Side-chain swaps in a minibinder against the bacterial toxin RelE

The target is the addiction module toxin RelE: MNVISRKRLIAFWRLHPDARTPLAAWFGELRKAKWPDTAEVKRRYPSAGFVGRDRIVFNIKGNKYRLVVRYRPPVVFIRFVGTHAEYDRIDAATV

The starting design is a 90-residue minibinder: MILKPGDVKDFIKKLKKIAKEDGMIADAAYNPDKRAIGLKVKFKGNDIVAEDYQEFLQKVIELEDKGVGVEDMMPLIDHINDFVQKYLNQ

The site on RelE combines its N-terminal stretch, Asn2 to Arg8, with the strands and loop from Arg70 to Arg79, plus Phe27 and Arg31 on a helix. It is rich in positive charge, while Ile4, Pro74, Val75 and Phe77 offer nonpolar surface. The binder meets it mainly with its second and third helices. All structures and changes in binding described here are computed, and none has been checked by measurement. Each step alters the current lead, the best design up to that point.

If Asp78Leu is engineered into the starting design, the target is predicted to find it a tighter partner. On the binder's third helix, Asp78 forms salt bridges with target Arg70 and Arg72 and rests against target Phe77. Leucine gives up the charge pairing but lies against the same residues. Arginine has a hydrocarbon stem beneath its charged tip, so these stems and the aromatic ring may suit a nonpolar neighbour. The swap is carried forward.

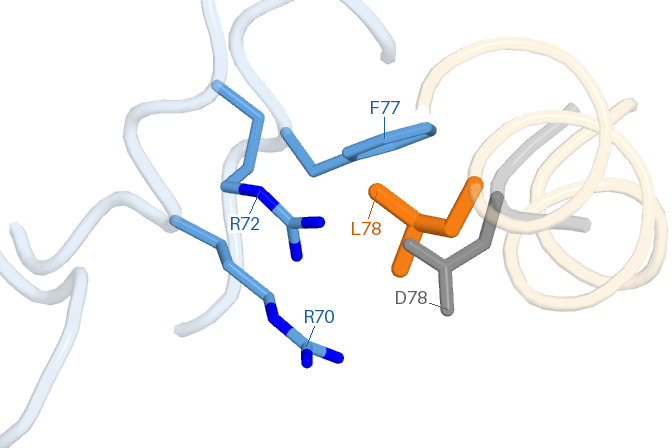
Asp78Leu beside target Arg70, Arg72 and Phe77, with the old side chain in gray, the new one in orange and target residues in blue. Here and below, any dashes link polar atoms that lie close in one sampled model; a bond that most other predictions lack is treated as absent in the text.

The binder bearing Asn81Glu is predicted to engage the target far less tightly than the current lead does. Asn81, on the third helix, only grazes the target from Arg72 to Val75. The variant cannot be placed reliably on RelE, so its contacts offer no explanation. Asn81 stays.

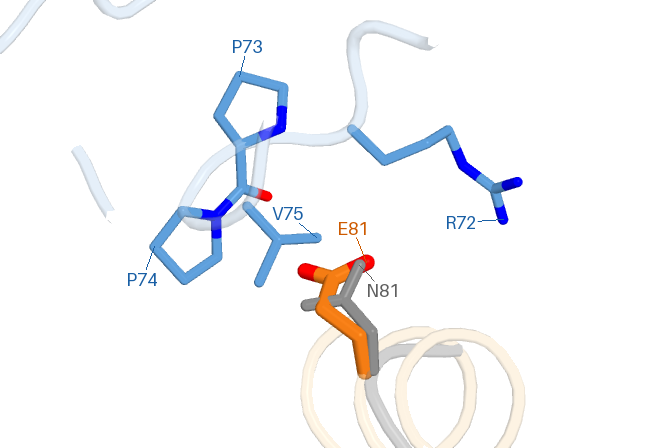
Asn81Glu laid onto the earlier design's pose, near target Arg72, Pro73, Pro74 and Val75.

Glu64Gln + Met74Glu is worth a look, because it improves predicted binding. On the second helix, Glu64 hydrogen-bonds to target Ser5 and the backbone of Arg6, whereas Gln64 bonds to the backbone of target Val3 and Arg6. An amide can both donate and accept hydrogen bonds, which may suit exposed backbone. On the third helix, Glu74 keeps methionine's contacts with target Phe77 and Arg79 and adds a salt bridge to the latter. Elsewhere, binder Asp65 pairs with target Arg31, while binder Glu71 loses its bridge to target Arg8. Neither swap can be credited alone, and both are carried forward.

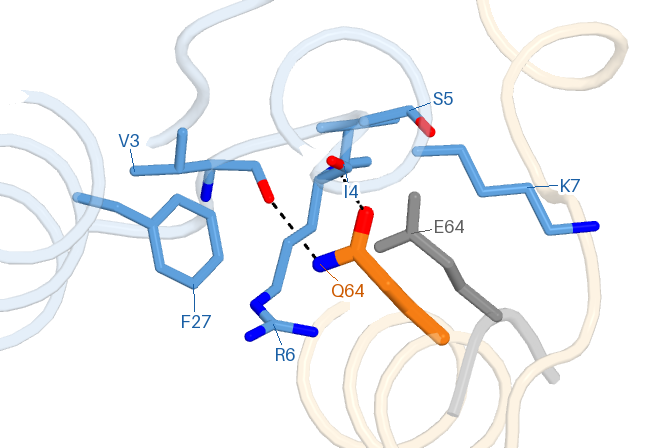
Glu64Gln with target Val3 to Lys7 and Phe27.

If Ile61Glu + Gln64Glu is built into the current lead, the target is expected to find it a much looser partner. Ile61, on the second helix, lies against target Asn2 and Ile4, and glutamate leaves them for a salt bridge with target Arg31. Binder position 64 returns to bonding with target Ser5 and Arg6, giving up the Val3 backbone. The new charge pair apparently cannot repay these losses, though the two swaps are not separated. Neither is kept.

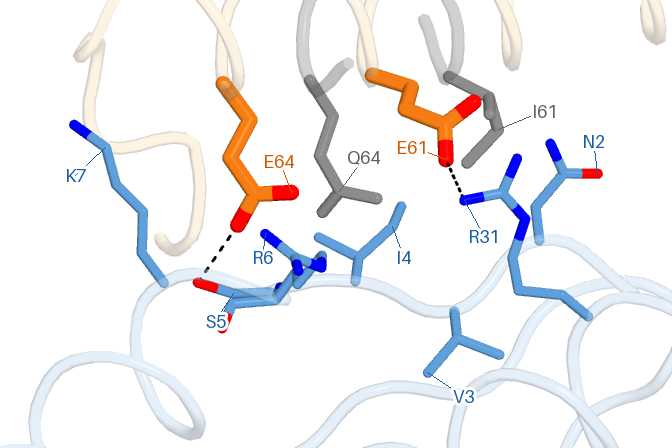
Ile61Glu + Gln64Glu with target Asn2 to Lys7 and Arg31.

The binder bearing Leu57His engages the target far less tightly than the current lead in the prediction. Leu57, on the second helix, touches target Asn2, Pro74 and Val75. Histidine retains Pro74 and Val75 but loses Asn2, and its flat, polar ring probably fits this spot less well. Contacts shift elsewhere too, including a new salt bridge from binder Glu74 to target Arg70, without rescuing the variant. Leu57 stays.

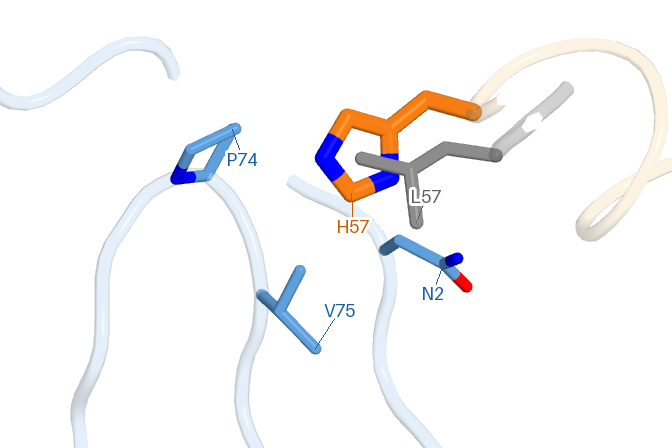
Leu57His with target Asn2, Pro74 and Val75.

Leu57Asp deserves a look, because it greatly impairs predicted binding. Aspartate gains a hydrogen bond to target Asn2 but abandons Pro74 and Val75. Covering those nonpolar residues seems to matter more than the added bond, and stripping water from a carboxylate is generally costly. The swap is dropped.

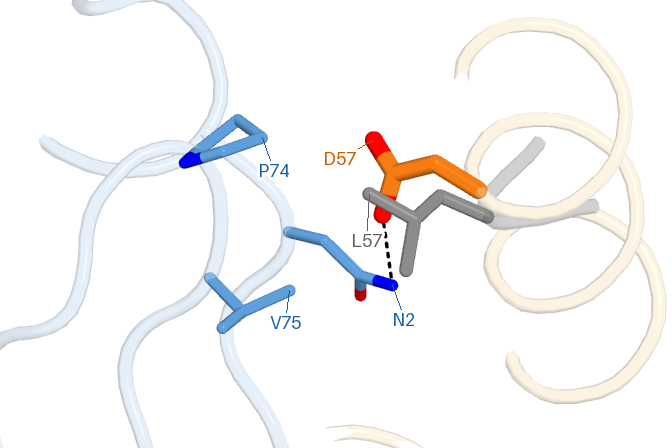
Leu57Asp with target Asn2, Pro74 and Val75.

If Gln64Leu is introduced, the target is predicted to find the binder a much looser partner. Leucine settles against target Ile4 and Ser5, but its side chain cannot make glutamine's hydrogen bonds to the Val3 and Arg6 backbone. Binder Leu57, Ile61 and Asp65 also lose contacts, which suggests that Gln64 helps seat the whole second helix. Gln64 is retained.

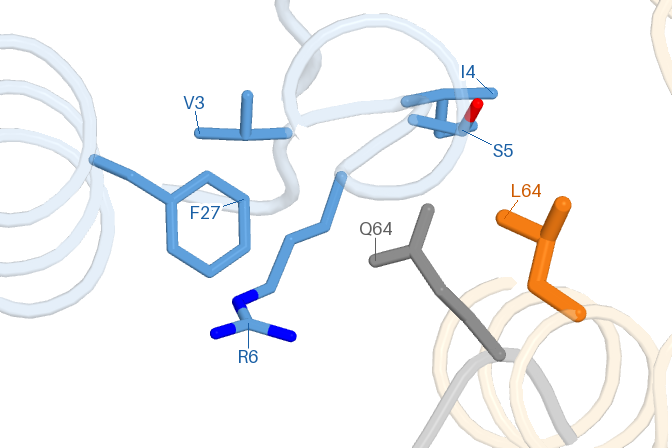
Gln64Leu with target Val3 to Arg6 and Phe27.

The binder bearing Asp65Glu + Ile77Val is computed to engage the target less tightly than the current lead does. Asp65, on the second helix, pairs with target Arg31, but the longer glutamate finds no lasting partner despite having the same charge. On the third helix, valine still touches target Phe77, as isoleucine does. Binder Gln64 also loses its bond to the target Arg6 backbone. The lost polar contacts are a plausible cause, but either swap could contribute, and both are dropped.

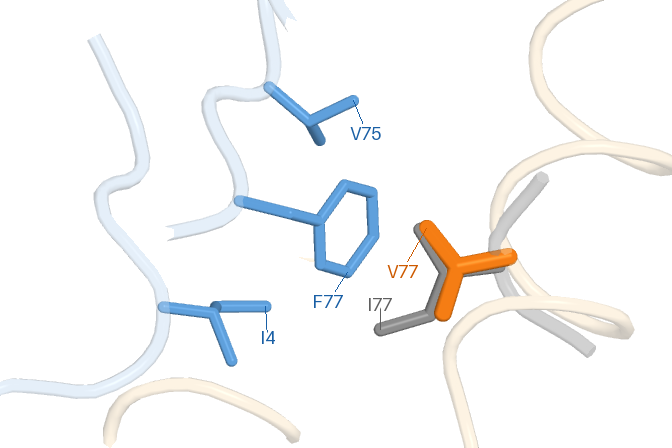
Ile77Val with target Ile4, Val75 and Phe77.

Gly69Asp merits a look, because it improves modelled binding. Gly69, in the binder loop between the second and third helices, only brushes target Lys7, and aspartate makes fuller contact with it. No salt bridge is seen there, though a negative charge plausibly suits this basic surface. Salt bridges do form from binder Glu71 to target Arg8 and from binder Glu74 to target Arg70, so part of the benefit may be indirect. The swap joins the current lead.

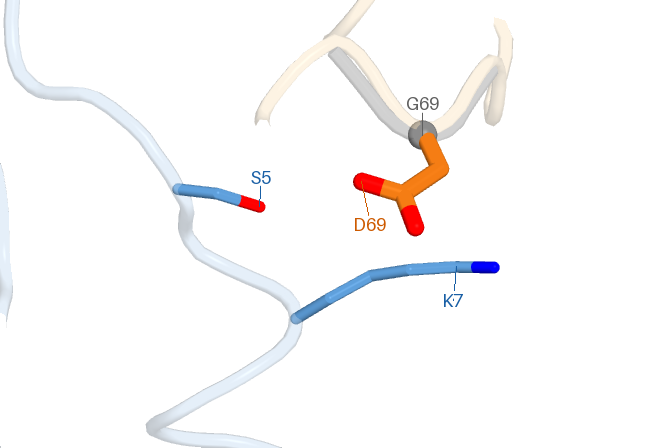
Gly69Asp with target Ser5 and Lys7.

If Glu71Pro is engineered into this binder, the target is expected to find it a far looser partner. Glu71, at the start of the third helix, touches target Ser5 and pairs with Arg8, while proline makes no persistent contact. Binder Gln64 loses its backbone bonds as well, and binder Asp65 its bridge to target Arg31. Besides removing a charge, the rigid proline may shift how the neighbouring segment sits. Glu71 stays.

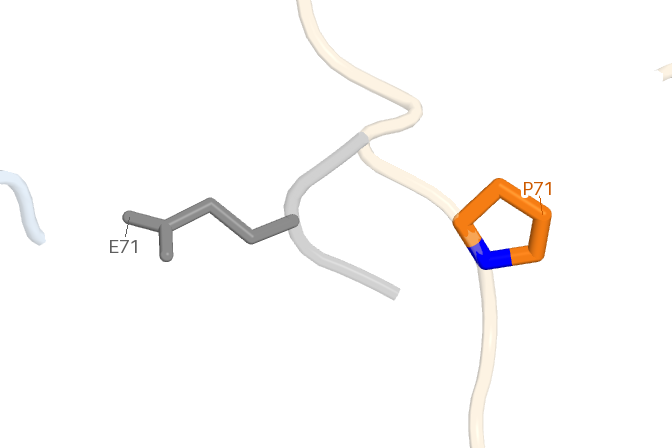
Glu71Pro with the old binder laid onto the new pose and no target residue near enough to draw.

The binder bearing Met1Gln + Glu51Lys is predicted to engage the target about as tightly as the current lead does. Both positions lie in binder loops and have no stable contact with RelE before or after, which probably explains why even a charge reversal matters so little. The current lead is unchanged.

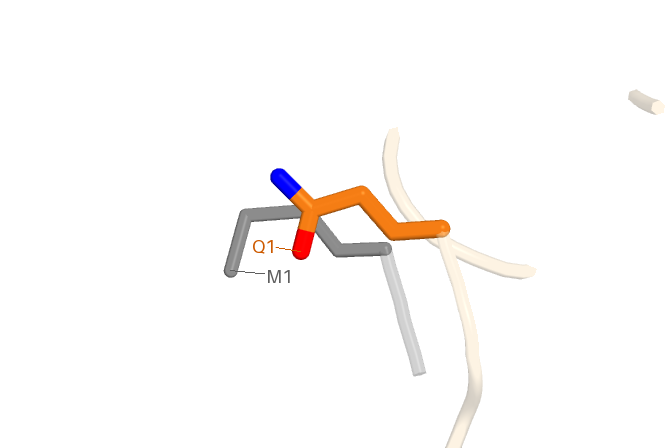
Met1Gln, with no target residue near enough to draw.

Leu57His is worth another look, now with Asp69 in the binder, because it again sharply impairs predicted binding. This time histidine keeps target Asn2 and Pro74 but loses Val75, and binder Asp69 comes away from target Lys7. In neither background does the ring reach everything leucine covers. The swap is again set aside.

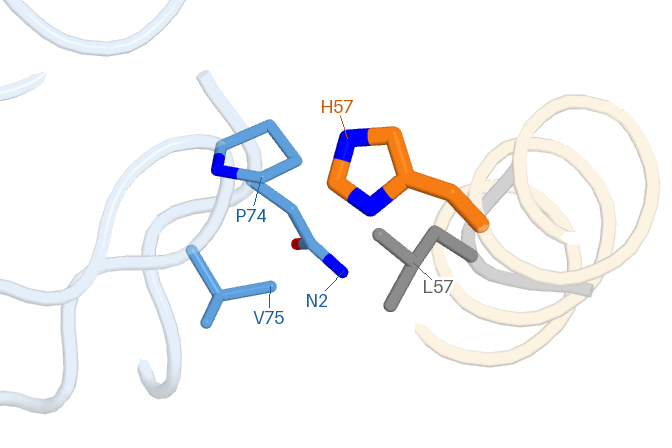
Leu57His beside target Asn2, Pro74 and Val75.

If Glu71Trp + Glu74Arg is introduced, the target is predicted to find the binder a much looser partner. In the current lead, Glu71 pairs with target Arg8, and Glu74 with target Arg70 and Arg79. The variant has no trustworthy bound arrangement, so its contacts are unknown. Trading these acids for a bulky ring and a positive charge probably works against such a basic surface, though the share of each swap is unclear. Both are dropped.

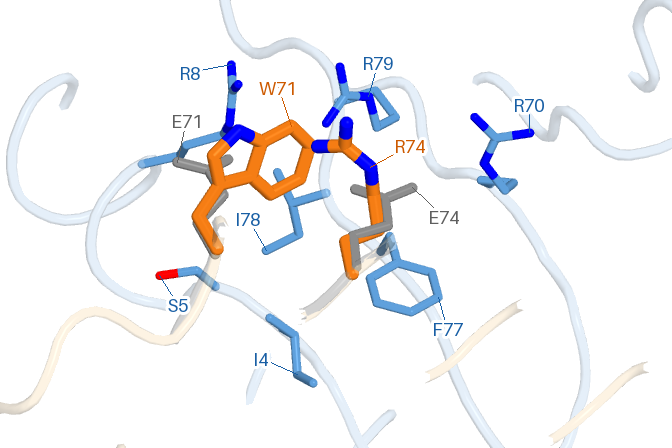
Glu71Trp + Glu74Arg laid onto the earlier design's pose, with target residues including Arg8, Arg70, Phe77 and Arg79.

The binder bearing Asn81Trp is modelled to engage the target far less tightly than the current lead does. Where asparagine skims the target from Arg72 to Val75, tryptophan rests on Pro74. Meanwhile binder Tyr53 loses target Pro74, and binder Ile77 loses target Val75. The large ring seems to gain its contact by displacing others, and it is not kept.

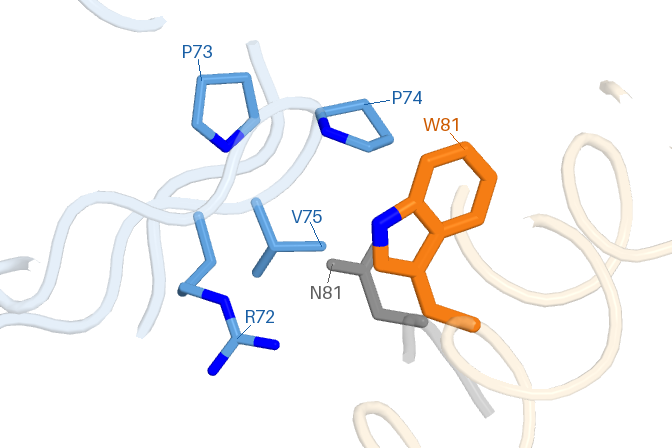
Asn81Trp with target Arg72, Pro73, Pro74 and Val75.

Gln64Ala is worth a look, because it impairs predicted binding. Alanine only just reaches target Ser5 and cannot supply the bonds to the Val3 and Arg6 backbone. Binder Asp65, Asp69 and Val70 also lose their contacts with target Arg31, Lys7 and Ile4 respectively, consistent with an anchoring role for glutamine. Gln64 stays.

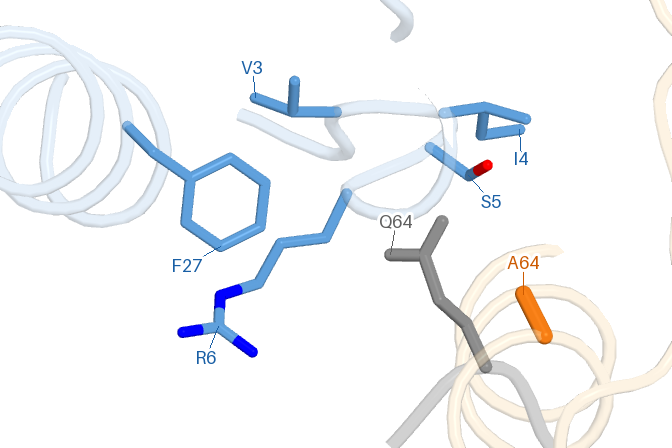
Gln64Ala with target Val3 to Arg6 and Phe27.

If Gln64Phe is built in, the target is expected to find the binder a far looser partner. The ring lies against target Ser5, but the backbone bonds vanish, along with the same neighbouring contacts lost with alanine. Phenylalanine and leucine both cost more than alanine, so nonpolar bulk here may add a poor fit to the missing hydrogen bonds. The swap is dropped.

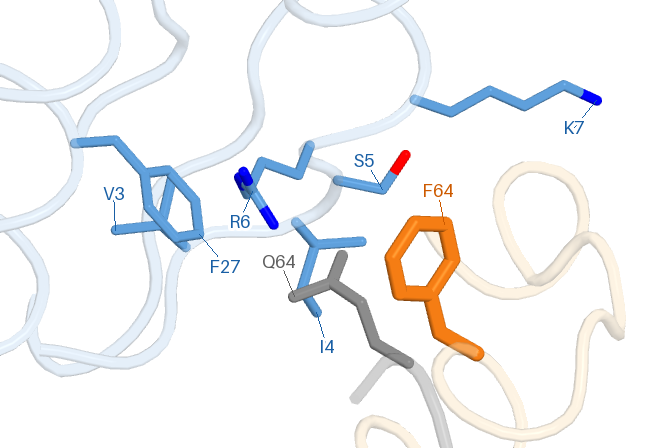
Gln64Phe with target Val3 to Lys7 and Phe27.

The binder bearing Leu57Val is predicted to engage the target far less tightly than the current lead does. Valine keeps target Asn2 and Val75 but misses Pro74. Being nonpolar is apparently not enough at this position, where leucine's length and shape also seem to count. Leu57 is retained.

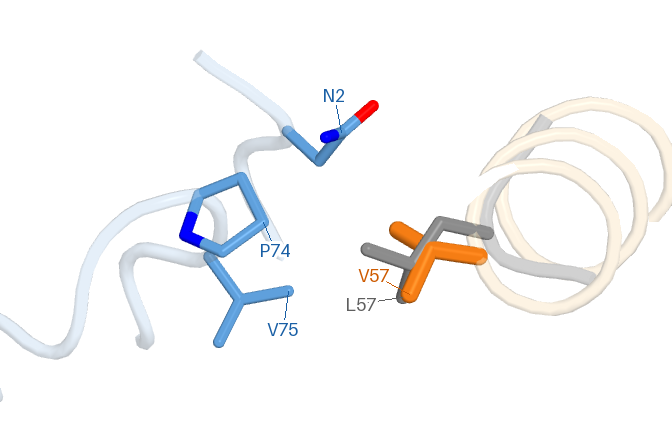
Leu57Val with target Asn2, Pro74 and Val75.

The best design of the series carries Glu64Gln + Gly69Asp + Met74Glu + Asp78Leu. It ranks far above the starting design in predicted binding, and its interface is modelled with confidence.

Its sequence is: MILKPGDVKDFIKKLKKIAKEDGMIADAAYNPDKRAIGLKVKFKGNDIVAEDYQEFLQKVIELQDKGVDVEDMEPLILHINDFVQKYLNQ

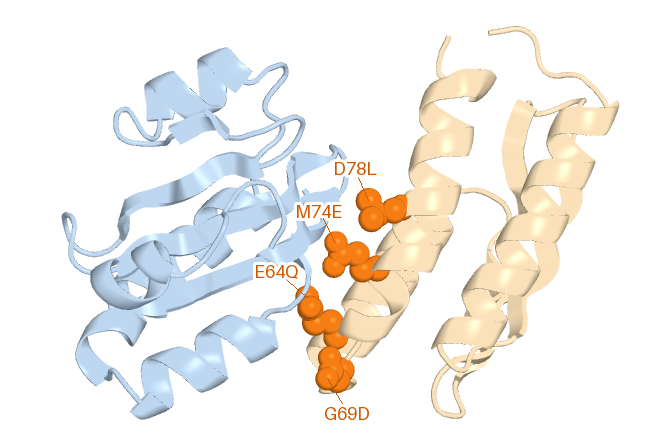
The whole final complex, with the target in pale blue, the binder in pale orange and side chains that differ from the start as orange spheres.

Against this face of RelE, the predictions favor well-fitted nonpolar side chains, an amide that bonds to the target's backbone, and acids placed toward its basic residues. On the binder's second helix, that means Leu57 across target Asn2, Pro74 and Val75, flanked by Tyr53 and Ile61, with Gln64 bonding to the backbone of target Val3 and Arg6. On the third helix, Ile77 and Leu78 cover target Phe77, and leucine is preferred to aspartate at 78 even beside arginines. Among the binder's acids, Asp65 meets target Arg31, Asp69 meets Lys7, Glu71 meets Arg8, Glu74 meets Arg70 and Arg79, and Asp82 meets Arg72, although not all of these are tested individually.

The predictions disfavor polar or shorter side chains at binder position 57, nonpolar ones at 64, proline at 71, and glutamate or tryptophan in place of Asn81. They also argue against replacing the acids at 71 and 74 together with bulky or positive residues. A new salt bridge or hydrogen bond is not enough on its own: the favored designs keep the nonpolar cover and the backbone bonds intact as they add charge.